Engineer: The target is a nuclease from Shewanella: MSDAVWYLYMIRCRQGQLYTGITTDIARRFKEHQTGGAKAAKYLKGKGPLKLCYQEQVGNHSAALKREIVVKKLNKNAKLALIQSDAS

The starting binder is this antibody Fv: VH: QVQLVQSGAEVKKPGASVKVSCKASGYTFTDYYIHWVRQAPGQGLEWVGWILIKYGSIFYAQKFRGRVTMTRDTSISTAYMELSRLRSDDTAVYYCARLPQKEKPKKKQKAPWGRGTLVTVSS VL: QAVLTQPPSVSGAPGQRVTISCTGSSSNIGGGEYVHWYQQLPGTAPKLLIYENNKRASGVPDRFSGSKSGTSASLAITGLQAEDEADYYCQSRVTLSSARVFGGGTQLTVL

This is the structural model for those sequences.
């Protein structure tokens, strides 16, 4: 499945916590997180309402995994800078 | 003066590639997205994608994924759009622009557009 | 099949009021996404007219105004002038995406 385009995204929780993930389908993955079932990330459980606040196209899965590591290591101010640039 | 200055018109054959440049001045280049928007003769505006200059992150319209590449060189405040495997229906004026995005409070939007680069694809 | 639907043309006499509609869906305007408006004079690049539904860009006279309700947006031009003859585009964002979408454009003729 090397043809799929992977995205990196960020979710803001009710209290301002930020979650970073990767997926091939943002809308599906976000709905899974909102539903809160077995497919939802453990970190997001009970932290709704959730807001999808950032996304970018990365490329193949390997590139997405590398990008995810980079973004997860950003401090909160750097993550907020990404989010503010995509607003509106 | 905030402005975007684009490279000149291009004539290409089907199957070729084109790379359009967009040089920014009058603002902090790395603080903003650059969007690319095209307009075929007599037609409306079509969004191609964006590049977030600070990080080089991209987001392309589905129609252009696989054929478009957006890059930048921050040392010369220039963004680029490359479109490959050109077809006759890629003939259009290609604009770079800053579209509205969140600014610091109280700041009016400056959303400059380049003057456009005509790309003609014909055999 | 523009994602945002605009009338292809509208017309008005000098001094009159005209409106240009922009109809979307729950996947964009109706999902709470902002609407922006652009004016494109003949032979020129578009320029921002209205942003974030109803905010005028720098240098835009107050006879231009924007509004949004439900899945639709509207650009109003009062005191119509000959120099307003141009194409007008609305633009929004796809909900749960970063993709931007433009309306099909409206040609305004001043009679």
């Amino acid at each position: 499945m090397s043809d799929a385009v992977w995205y990196l995204y960020m979710i803001r929780c009710r209290q301002g916590q930020l979650y970073t993930g990767i997926t091939t389908d943002i809308a599906r993955r976000f709905k899974e997180h909102q539903t809160g079932g077995a497919k939802a990330a453990k970190y997001l459980k009970g932290k709704g309402p959730l807001k999808l606040c950032y996304q970018e196209q990365v490329g193949n899965h390997s590139a997405a995994l590398k990008r995810e590591i980079v973004v997860k290591k950003l401090n909160k101010n750097a993550k907020l800078a990404l989010i503010q640039s995509d607003a509106s | 003066q905030v402005q975007l200055v684009q490279s000149g018109a291009e004539v290409k054959k089907p199957g070729a590639s084109v790379k359009v440049s967009c040089k920014a001045s009058g603002y902090t280049f790395t603080d903003y997205y650059i969007h690319w928007v095209r307009q075929a003769p007599g037609q409306g505006l079509e969004w191609v994608g964006w590049i977030l200059i600070k990080y080089g992150s991209i987001f392309y319209a589905q129609k252009f994924r696989g054929r478009v590449t957006m890059t930048r060189d921050t040392s010369i405040s220039t963004a680029y759009m490359e479109l490959s495997r050109l077809r006759s229906d890629d003939t259009a004026v290609y604009y770079c622009a800053r579209l509205p995005q969140k600014e610091k409070p109280k700041k009016k939007q400056k959303a400059p557009w380049g003057r456009g680069t005509l790309v003609t694809v014909s055999s | 099949q523009a994602v945002l639907t605009q009338p292809p043309s509208v017309s008005g006499a000098p001094g009159q009021r005209v409106t240009i509609s922009c109809t979307g869906s729950s996947s964009n305007i109706g999902g709470g996404e902002y609407v922006h408006w652009y004016q494109q004079l003949p032979g020129t690049a578009p320029k921002l007219l209205i942003y974030e539904n109803n905010k005028r860009a720098s240098g835009v006279p107050d006879r231009f105004s924007g509004s949004k309700s439900g899945t639709s947006a509207s650009l109003a031009i009062t005191g119509l002038q000959a120099e307003d003859e141009a194409d007008y585009y609305c633009q929004s964002r796809v909900t749960l995406s970063s993709a931007r979408v433009f309306g099909g454009g409206t040609q305004l003729t001043v009679l």

Where do they meet?

Analyst: The site combines a target strand carrying Gln55, Glu56 and Gln57 with the C-terminal helix and tail, around Leu82 to Ser88. CDR-H2 lies along the strand, while CDR-H1 and CDR-L3 converge on Asp86. Binder residues carry H: or L: for the heavy or light chain, target residues have no prefix, and numbering is sequential along each chain. All structures here are modeled, so every effect on binding is a prediction rather than a measurement.

Engineer: Each round is compared with the best design so far, the parent sequence. What does H:I58T do in CDR-H2?

Analyst: Predicted affinity is lower. H:Ile58 pairs its backbone with that of Gln57 and also rests against that residue. Threonine keeps the hydrogen bond but loses the packing, which suggests the larger nonpolar side chain contributes. Nearby, H:Ser57 trades its hydrogen bond with Arg67 for one with Tyr54.

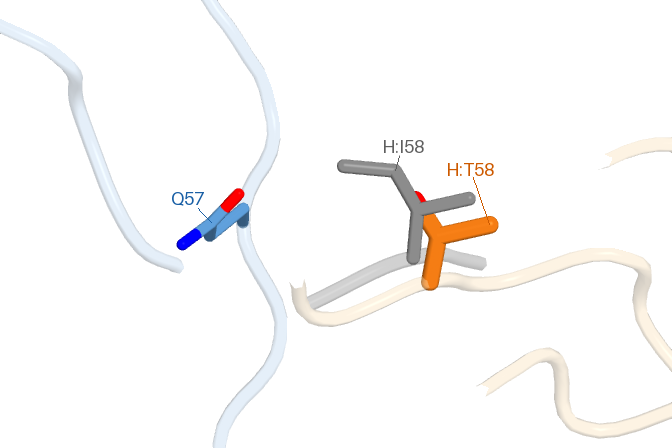
H:I58T beside Gln57, with the old side chain gray, the new one orange and target residues blue. Throughout, dashed lines are the polar contacts of just the one model drawn; the text goes by what most predictions agree on, which may be fewer bonds.

Engineer: What about H:P105T in CDR-H3?

Analyst: It raises predicted affinity and enters the parent sequence. Neither proline nor threonine touches the target consistently, so contacts do not explain the gain. Removing proline's backbone constraint may let the loop settle differently.

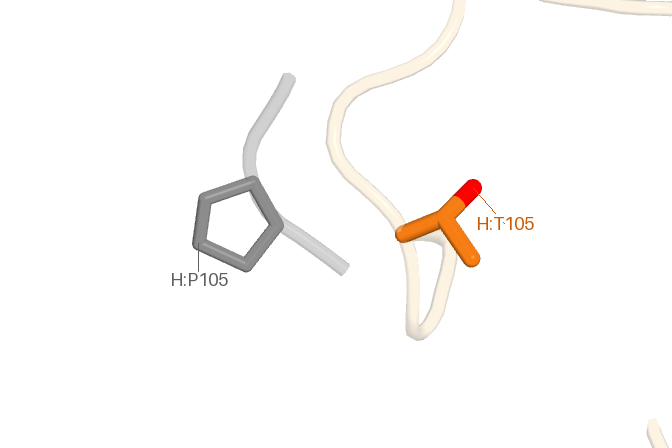
H:P105T, with the old binder laid onto the new pose and no target residue close enough to draw.

Engineer: And H:I58P together with H:F59L, both in CDR-H2?

Analyst: Predicted affinity is much lower. The binder adopts a different pose, in which H:Pro58 loses the backbone pairing with Gln57 and only grazes Arg67. Where H:Phe59 covers Tyr7, Gln55, Glu56 and Gln57, leucine reaches just Glu56. This round cannot divide the loss between the substitutions.

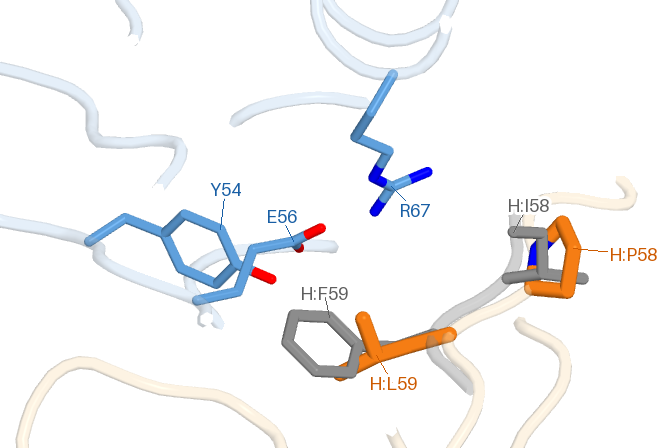
H:I58P and H:F59L with Tyr54, Glu56 and Arg67, the old binder laid onto the new pose.

Engineer: How does H:I58P fare alone?

Analyst: It too gives far lower predicted affinity. Proline has no backbone NH to donate, a likely reason the pairing with Gln57 disappears. The pose shifts, H:Trp50 moves from Glu56 to Leu82, and H:Tyr33 stops packing against Asp86.

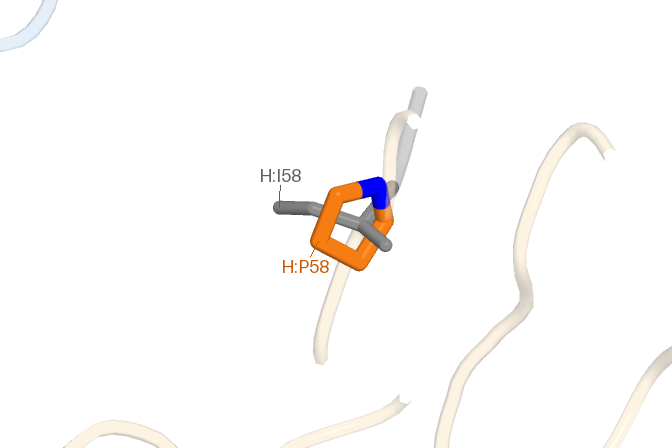
H:I58P, with the old binder superimposed on the new pose and no target residue within drawing range.

Engineer: What happens with H:Q101R and H:K110E in CDR-H3?

Analyst: Predicted affinity is higher, and both are carried forward. H:Gln101 only brushes Ser85 and Ser88, whereas the longer arginine lies against Gln84 on the helix. Position H:110 has no lasting target contact before or after. The added packing is a plausible cause, but neither substitution is tested alone.

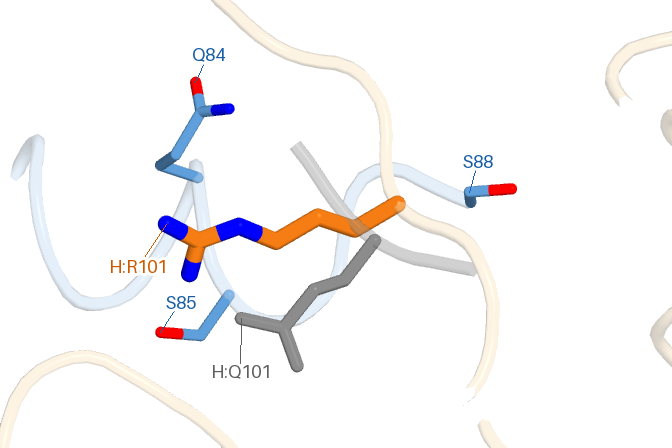
H:Q101R with Gln84, Ser85 and Ser88.

Engineer: Back in CDR-H2, what about H:Y55V with H:F59R?

Analyst: The pair lowers predicted affinity sharply. In the parent sequence, H:Tyr55 leans on Leu82 and H:Phe59 covers the strand. The variant has no reliable placement, so its contacts are unknown, though removing an aromatic ring from each part of the site could well be costly.

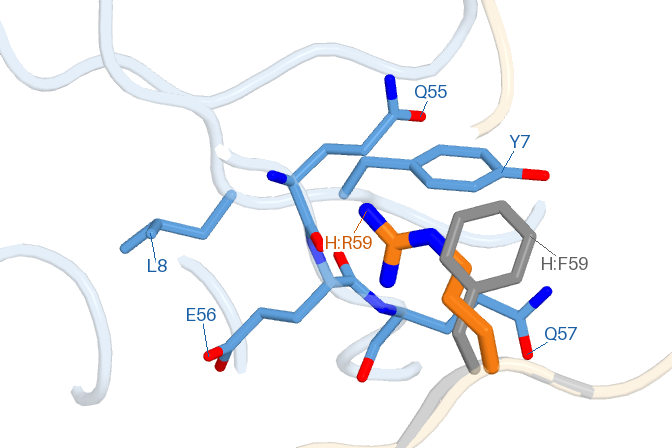
H:F59R with Tyr7, Leu8, Gln55, Glu56 and Gln57, the variant laid onto the earlier pose.

Engineer: And H:F59S by itself?

Analyst: Predicted affinity is far lower, and the modeled pose is uncertain. Serine is presumably too small to replace a ring spanning Tyr7 and Gln55 through Gln57. Changing this position alone is enough for a large loss.

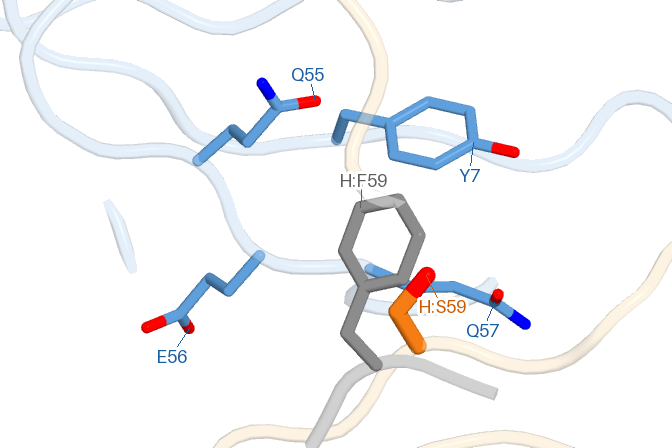
H:F59S with Tyr7, Gln55, Glu56 and Gln57.

Engineer: What comes of H:S57V in CDR-H2 plus L:L96R in CDR-L3?

Analyst: Much lower predicted affinity. Valine lacks the hydroxyl with which H:Ser57 can hydrogen-bond to Glu56 and Arg67, and in a shifted pose it meets Leu74 instead. L:Leu96 sits against Ala27, Phe30 and Leu52, a nonpolar patch probably ill suited to a charge. Arginine keeps only Leu52 of these, along with a backbone hydrogen bond to Gln55. Either substitution could be responsible.

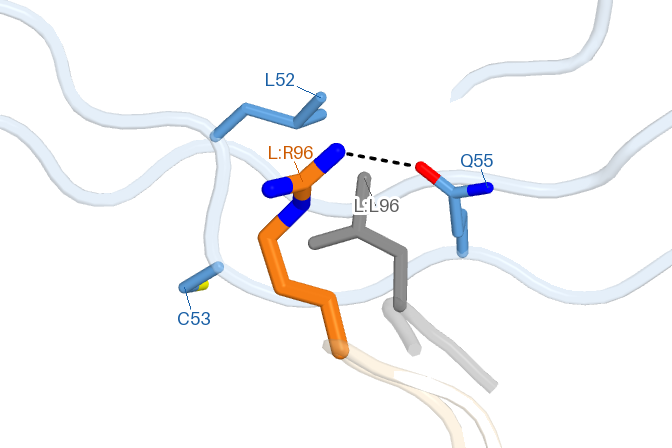
L:L96R with Leu52, Cys53 and Gln55, the old binder laid onto the new pose.

Engineer: How about H:F59T?

Analyst: Here too predicted affinity is far lower, with no dependable pose. Threonine is a little larger than serine, but it apparently cannot supply the broad, flat surface that phenylalanine offers Tyr7 and the strand.

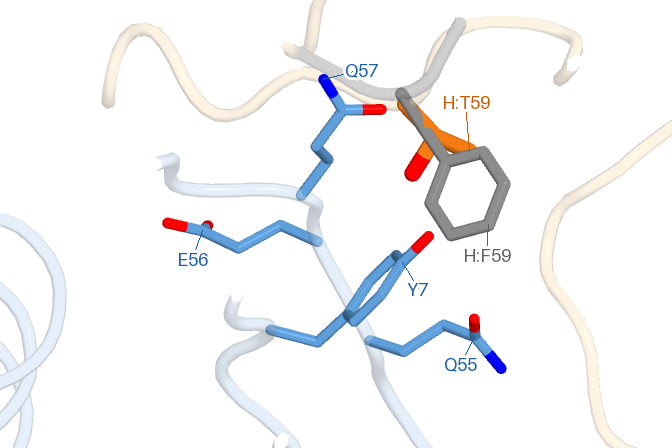
H:F59T with Tyr7, Gln55, Glu56 and Gln57.

Engineer: What does H:Y33F do in CDR-H1?

Analyst: Predicted affinity is higher, so it joins the parent sequence. The ring still lies against Ser85 and Asp86, although the hydrogen bond to Asp86 goes with the hydroxyl. Elsewhere, H:Arg101 gains packing with Ser85, H:Lys102 with Ser88, and L:Arg93 hydrogen-bonds to Ser88. Asp86 already has polar partners in the light chain, so the hydroxyl may be dispensable, and its removal may let the tail fit more closely.

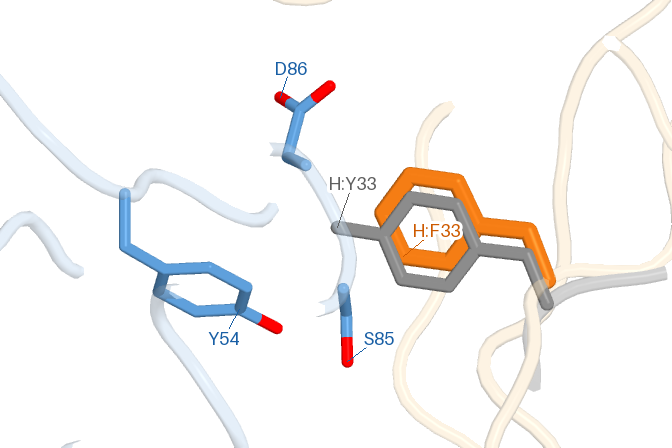
H:Y33F with Tyr54, Ser85 and Asp86.

Engineer: And L:S98T in CDR-L3?

Analyst: That makes predicted affinity much lower. L:Ser98 fits against Gln55 and hydrogen-bonds to Asp86, bridging strand and helix. Threonine retains a hydroxyl, so its extra methyl may crowd the junction, but the variant's pose is too uncertain to confirm this.

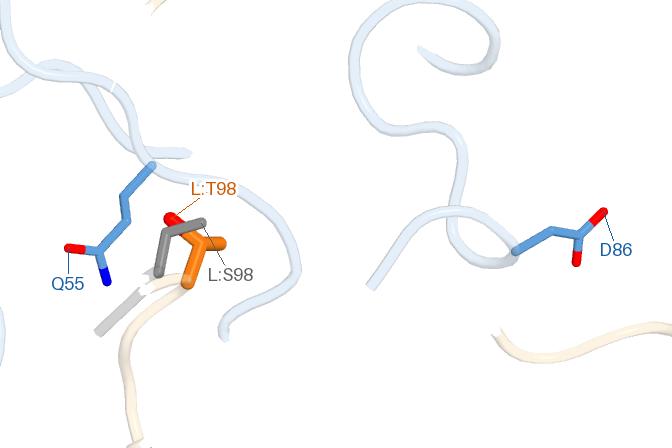
L:S98T with Gln55 and Asp86.

Engineer: What about H:S57T combined with L:Y34D in CDR-L1?

Analyst: Predicted affinity is far lower. In a different pose, H:Thr57 meets Leu74 and loses the hydrogen bonds to Glu56 and Arg67, while L:Asp34 gives up tyrosine's contact with Ser88. The resemblance to valine hints that branching fits poorly at H:57, but both cases involve a second substitution.

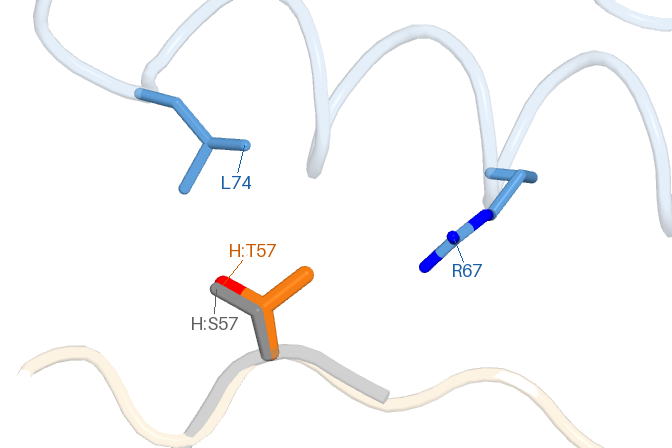
H:S57T with Arg67 and Leu74, the old binder laid onto the new pose.

Engineer: How do H:D31P in CDR-H1 and H:R101S in CDR-H3 fare?

Analyst: Together they lower predicted affinity. H:Pro31 gains a backbone hydrogen bond to Ser85, which aspartate hardly reaches. H:Ser101 keeps arginine's contact with Ser85 but loses Gln84, and neighboring H:Lys102 loses its backbone bonds to Gln84 and Ala87. A looser CDR-H3 may outweigh the new contacts, though the proline could also contribute.

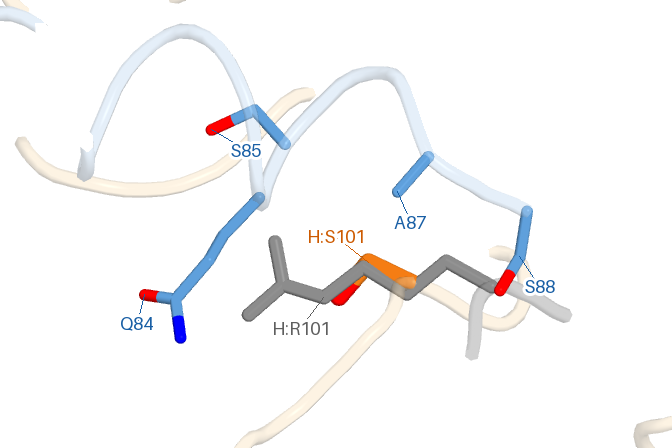
H:R101S with Gln84, Ser85, Ala87 and Ser88.

Engineer: Further along CDR-H3, what about H:K102T with H:E103H?

Analyst: Predicted affinity comes out much lower. In the parent sequence, H:Lys102 bonds through its backbone to Gln84 and Ala87 and lies along Ala87 and Ser88, while H:Glu103 hydrogen-bonds to Gln84. Threonine holds no stable contact, and histidine merely skims Cys53. The pose shifts and H:Arg101 loses its packing too, suggesting these residues grip the target's end as a unit.

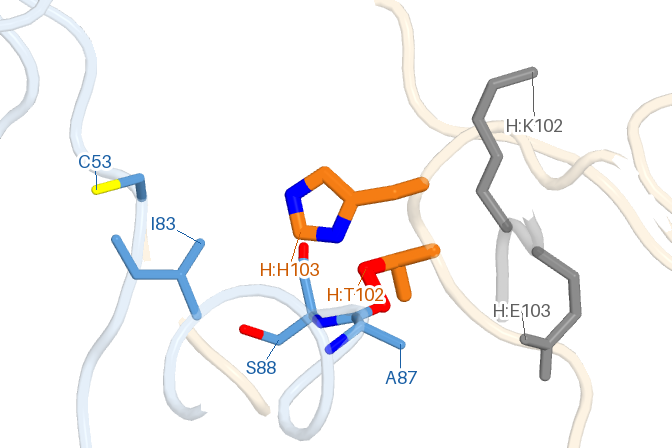
H:K102T and H:E103H with Cys53, Ile83, Ala87 and Ser88, the old binder laid onto the new pose.

Engineer: What does H:F59Y do?

Analyst: Predicted affinity is essentially unchanged, and the parent sequence keeps phenylalanine. Tyrosine covers the same residues and adds a hydrogen bond to Gln55 without evident benefit. Given the other substitutions here, the aromatic ring seems to be what counts.

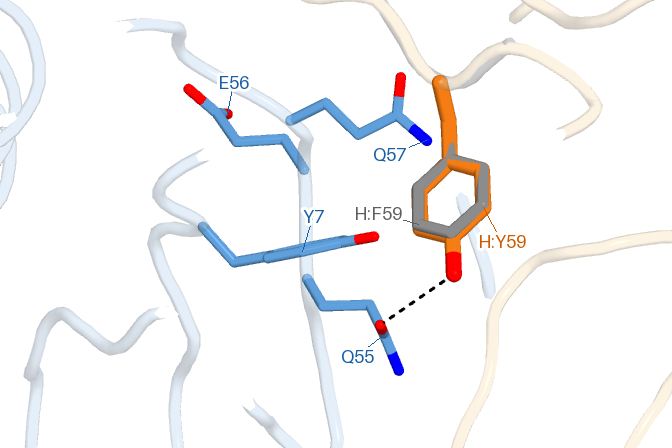
H:F59Y with Tyr7, Gln55, Glu56 and Gln57.

Engineer: And H:F33K in CDR-H1?

Analyst: Lysine gives lower predicted affinity. It keeps contact with Ser85, bonds to its backbone and forms a salt bridge with Asp86. However, the ring's packing against Asp86 is gone, as are the contacts of H:Arg101 with Gln84 and L:Arg93 with Ser88. With L:Arg100 already pairing with Asp86, another charge may not repay the cost of shedding its water.

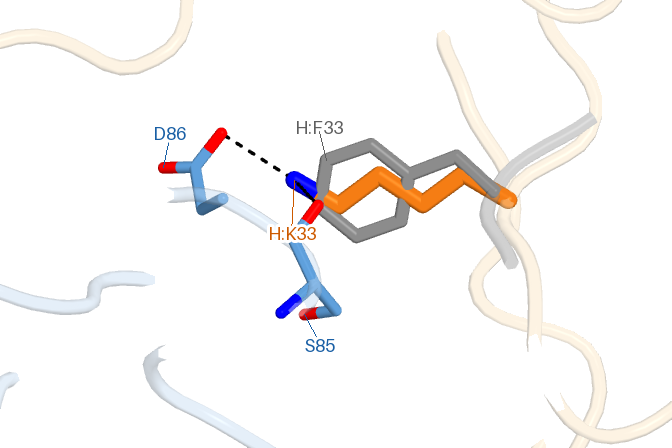
H:F33K with Ser85 and Asp86.

Engineer: What about H:I58N in CDR-H2?

Analyst: Predicted affinity is far lower. The binder sits differently, and asparagine loses both the backbone pairing and the packing with Gln57, leaving a glancing contact with Arg67. Beta-branched residues favor an extended backbone, which may explain why isoleucine and threonine keep the pairing while asparagine and proline do not.

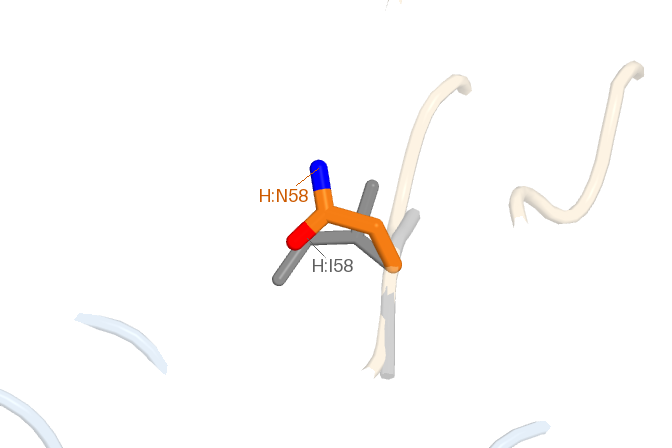
H:I58N, with the old binder laid onto the new pose and no target residue near enough to show.

Engineer: Which design ranks highest overall?

Analyst: The one carrying H:Y33F, H:Q101R, H:P105T and H:K110E. Its predicted affinity is much higher than the starting binder's, and its interface is modeled with confidence. Its sequence is: VH: QVQLVQSGAEVKKPGASVKVSCKASGYTFTDYFIHWVRQAPGQGLEWVGWILIKYGSIFYAQKFRGRVTMTRDTSISTAYMELSRLRSDDTAVYYCARLPRKEKTKKKQEAPWGRGTLVTVSS VL: QAVLTQPPSVSGAPGQRVTISCTGSSSNIGGGEYVHWYQQLPGTAPKLLIYENNKRASGVPDRFSGSKSGTSASLAITGLQAEDEADYYCQSRVTLSSARVFGGGTQLTVL

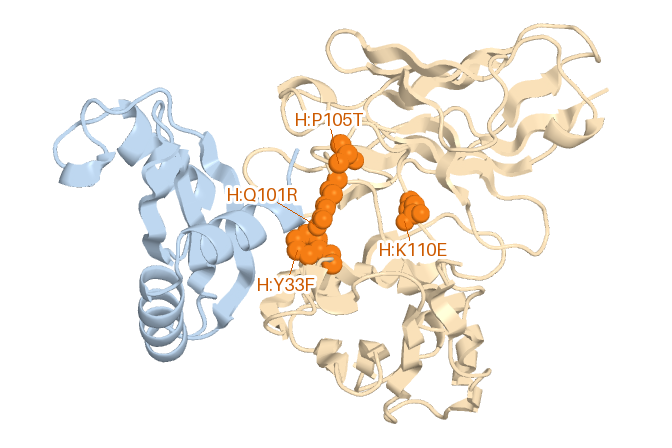
The whole final complex, with the target pale blue, the binder pale orange and side chains that differ from the start as orange spheres.

Engineer: So what does this target want from a binder?

Analyst: Along the strand, the predictions favor an aromatic ring at H:59, either phenylalanine or tyrosine, and a nonpolar, beta-branched isoleucine at H:58 whose backbone pairs with Gln57. They also favor a small serine at L:98, between Gln55 and Asp86. Serine at H:57 for Glu56 and Arg67, and leucine at L:96 for the nonpolar patch, look worth keeping, though that evidence comes from paired substitutions.

At the helix and tail, they favor phenylalanine at H:33, leaving the charge of Asp86 to L:Arg93 and L:Arg100. H:Arg101, H:Lys102 and H:Glu103 are supported as a group along Gln84 to Ser88, and threonine is preferred to proline at H:105.

They argue against proline or polar residues at H:58, nonaromatic residues at H:59, extra bulk at L:98 and lysine at H:33. An added hydrogen bond or salt bridge does not by itself raise predicted affinity here, so preserve the packing and backbone pairing first.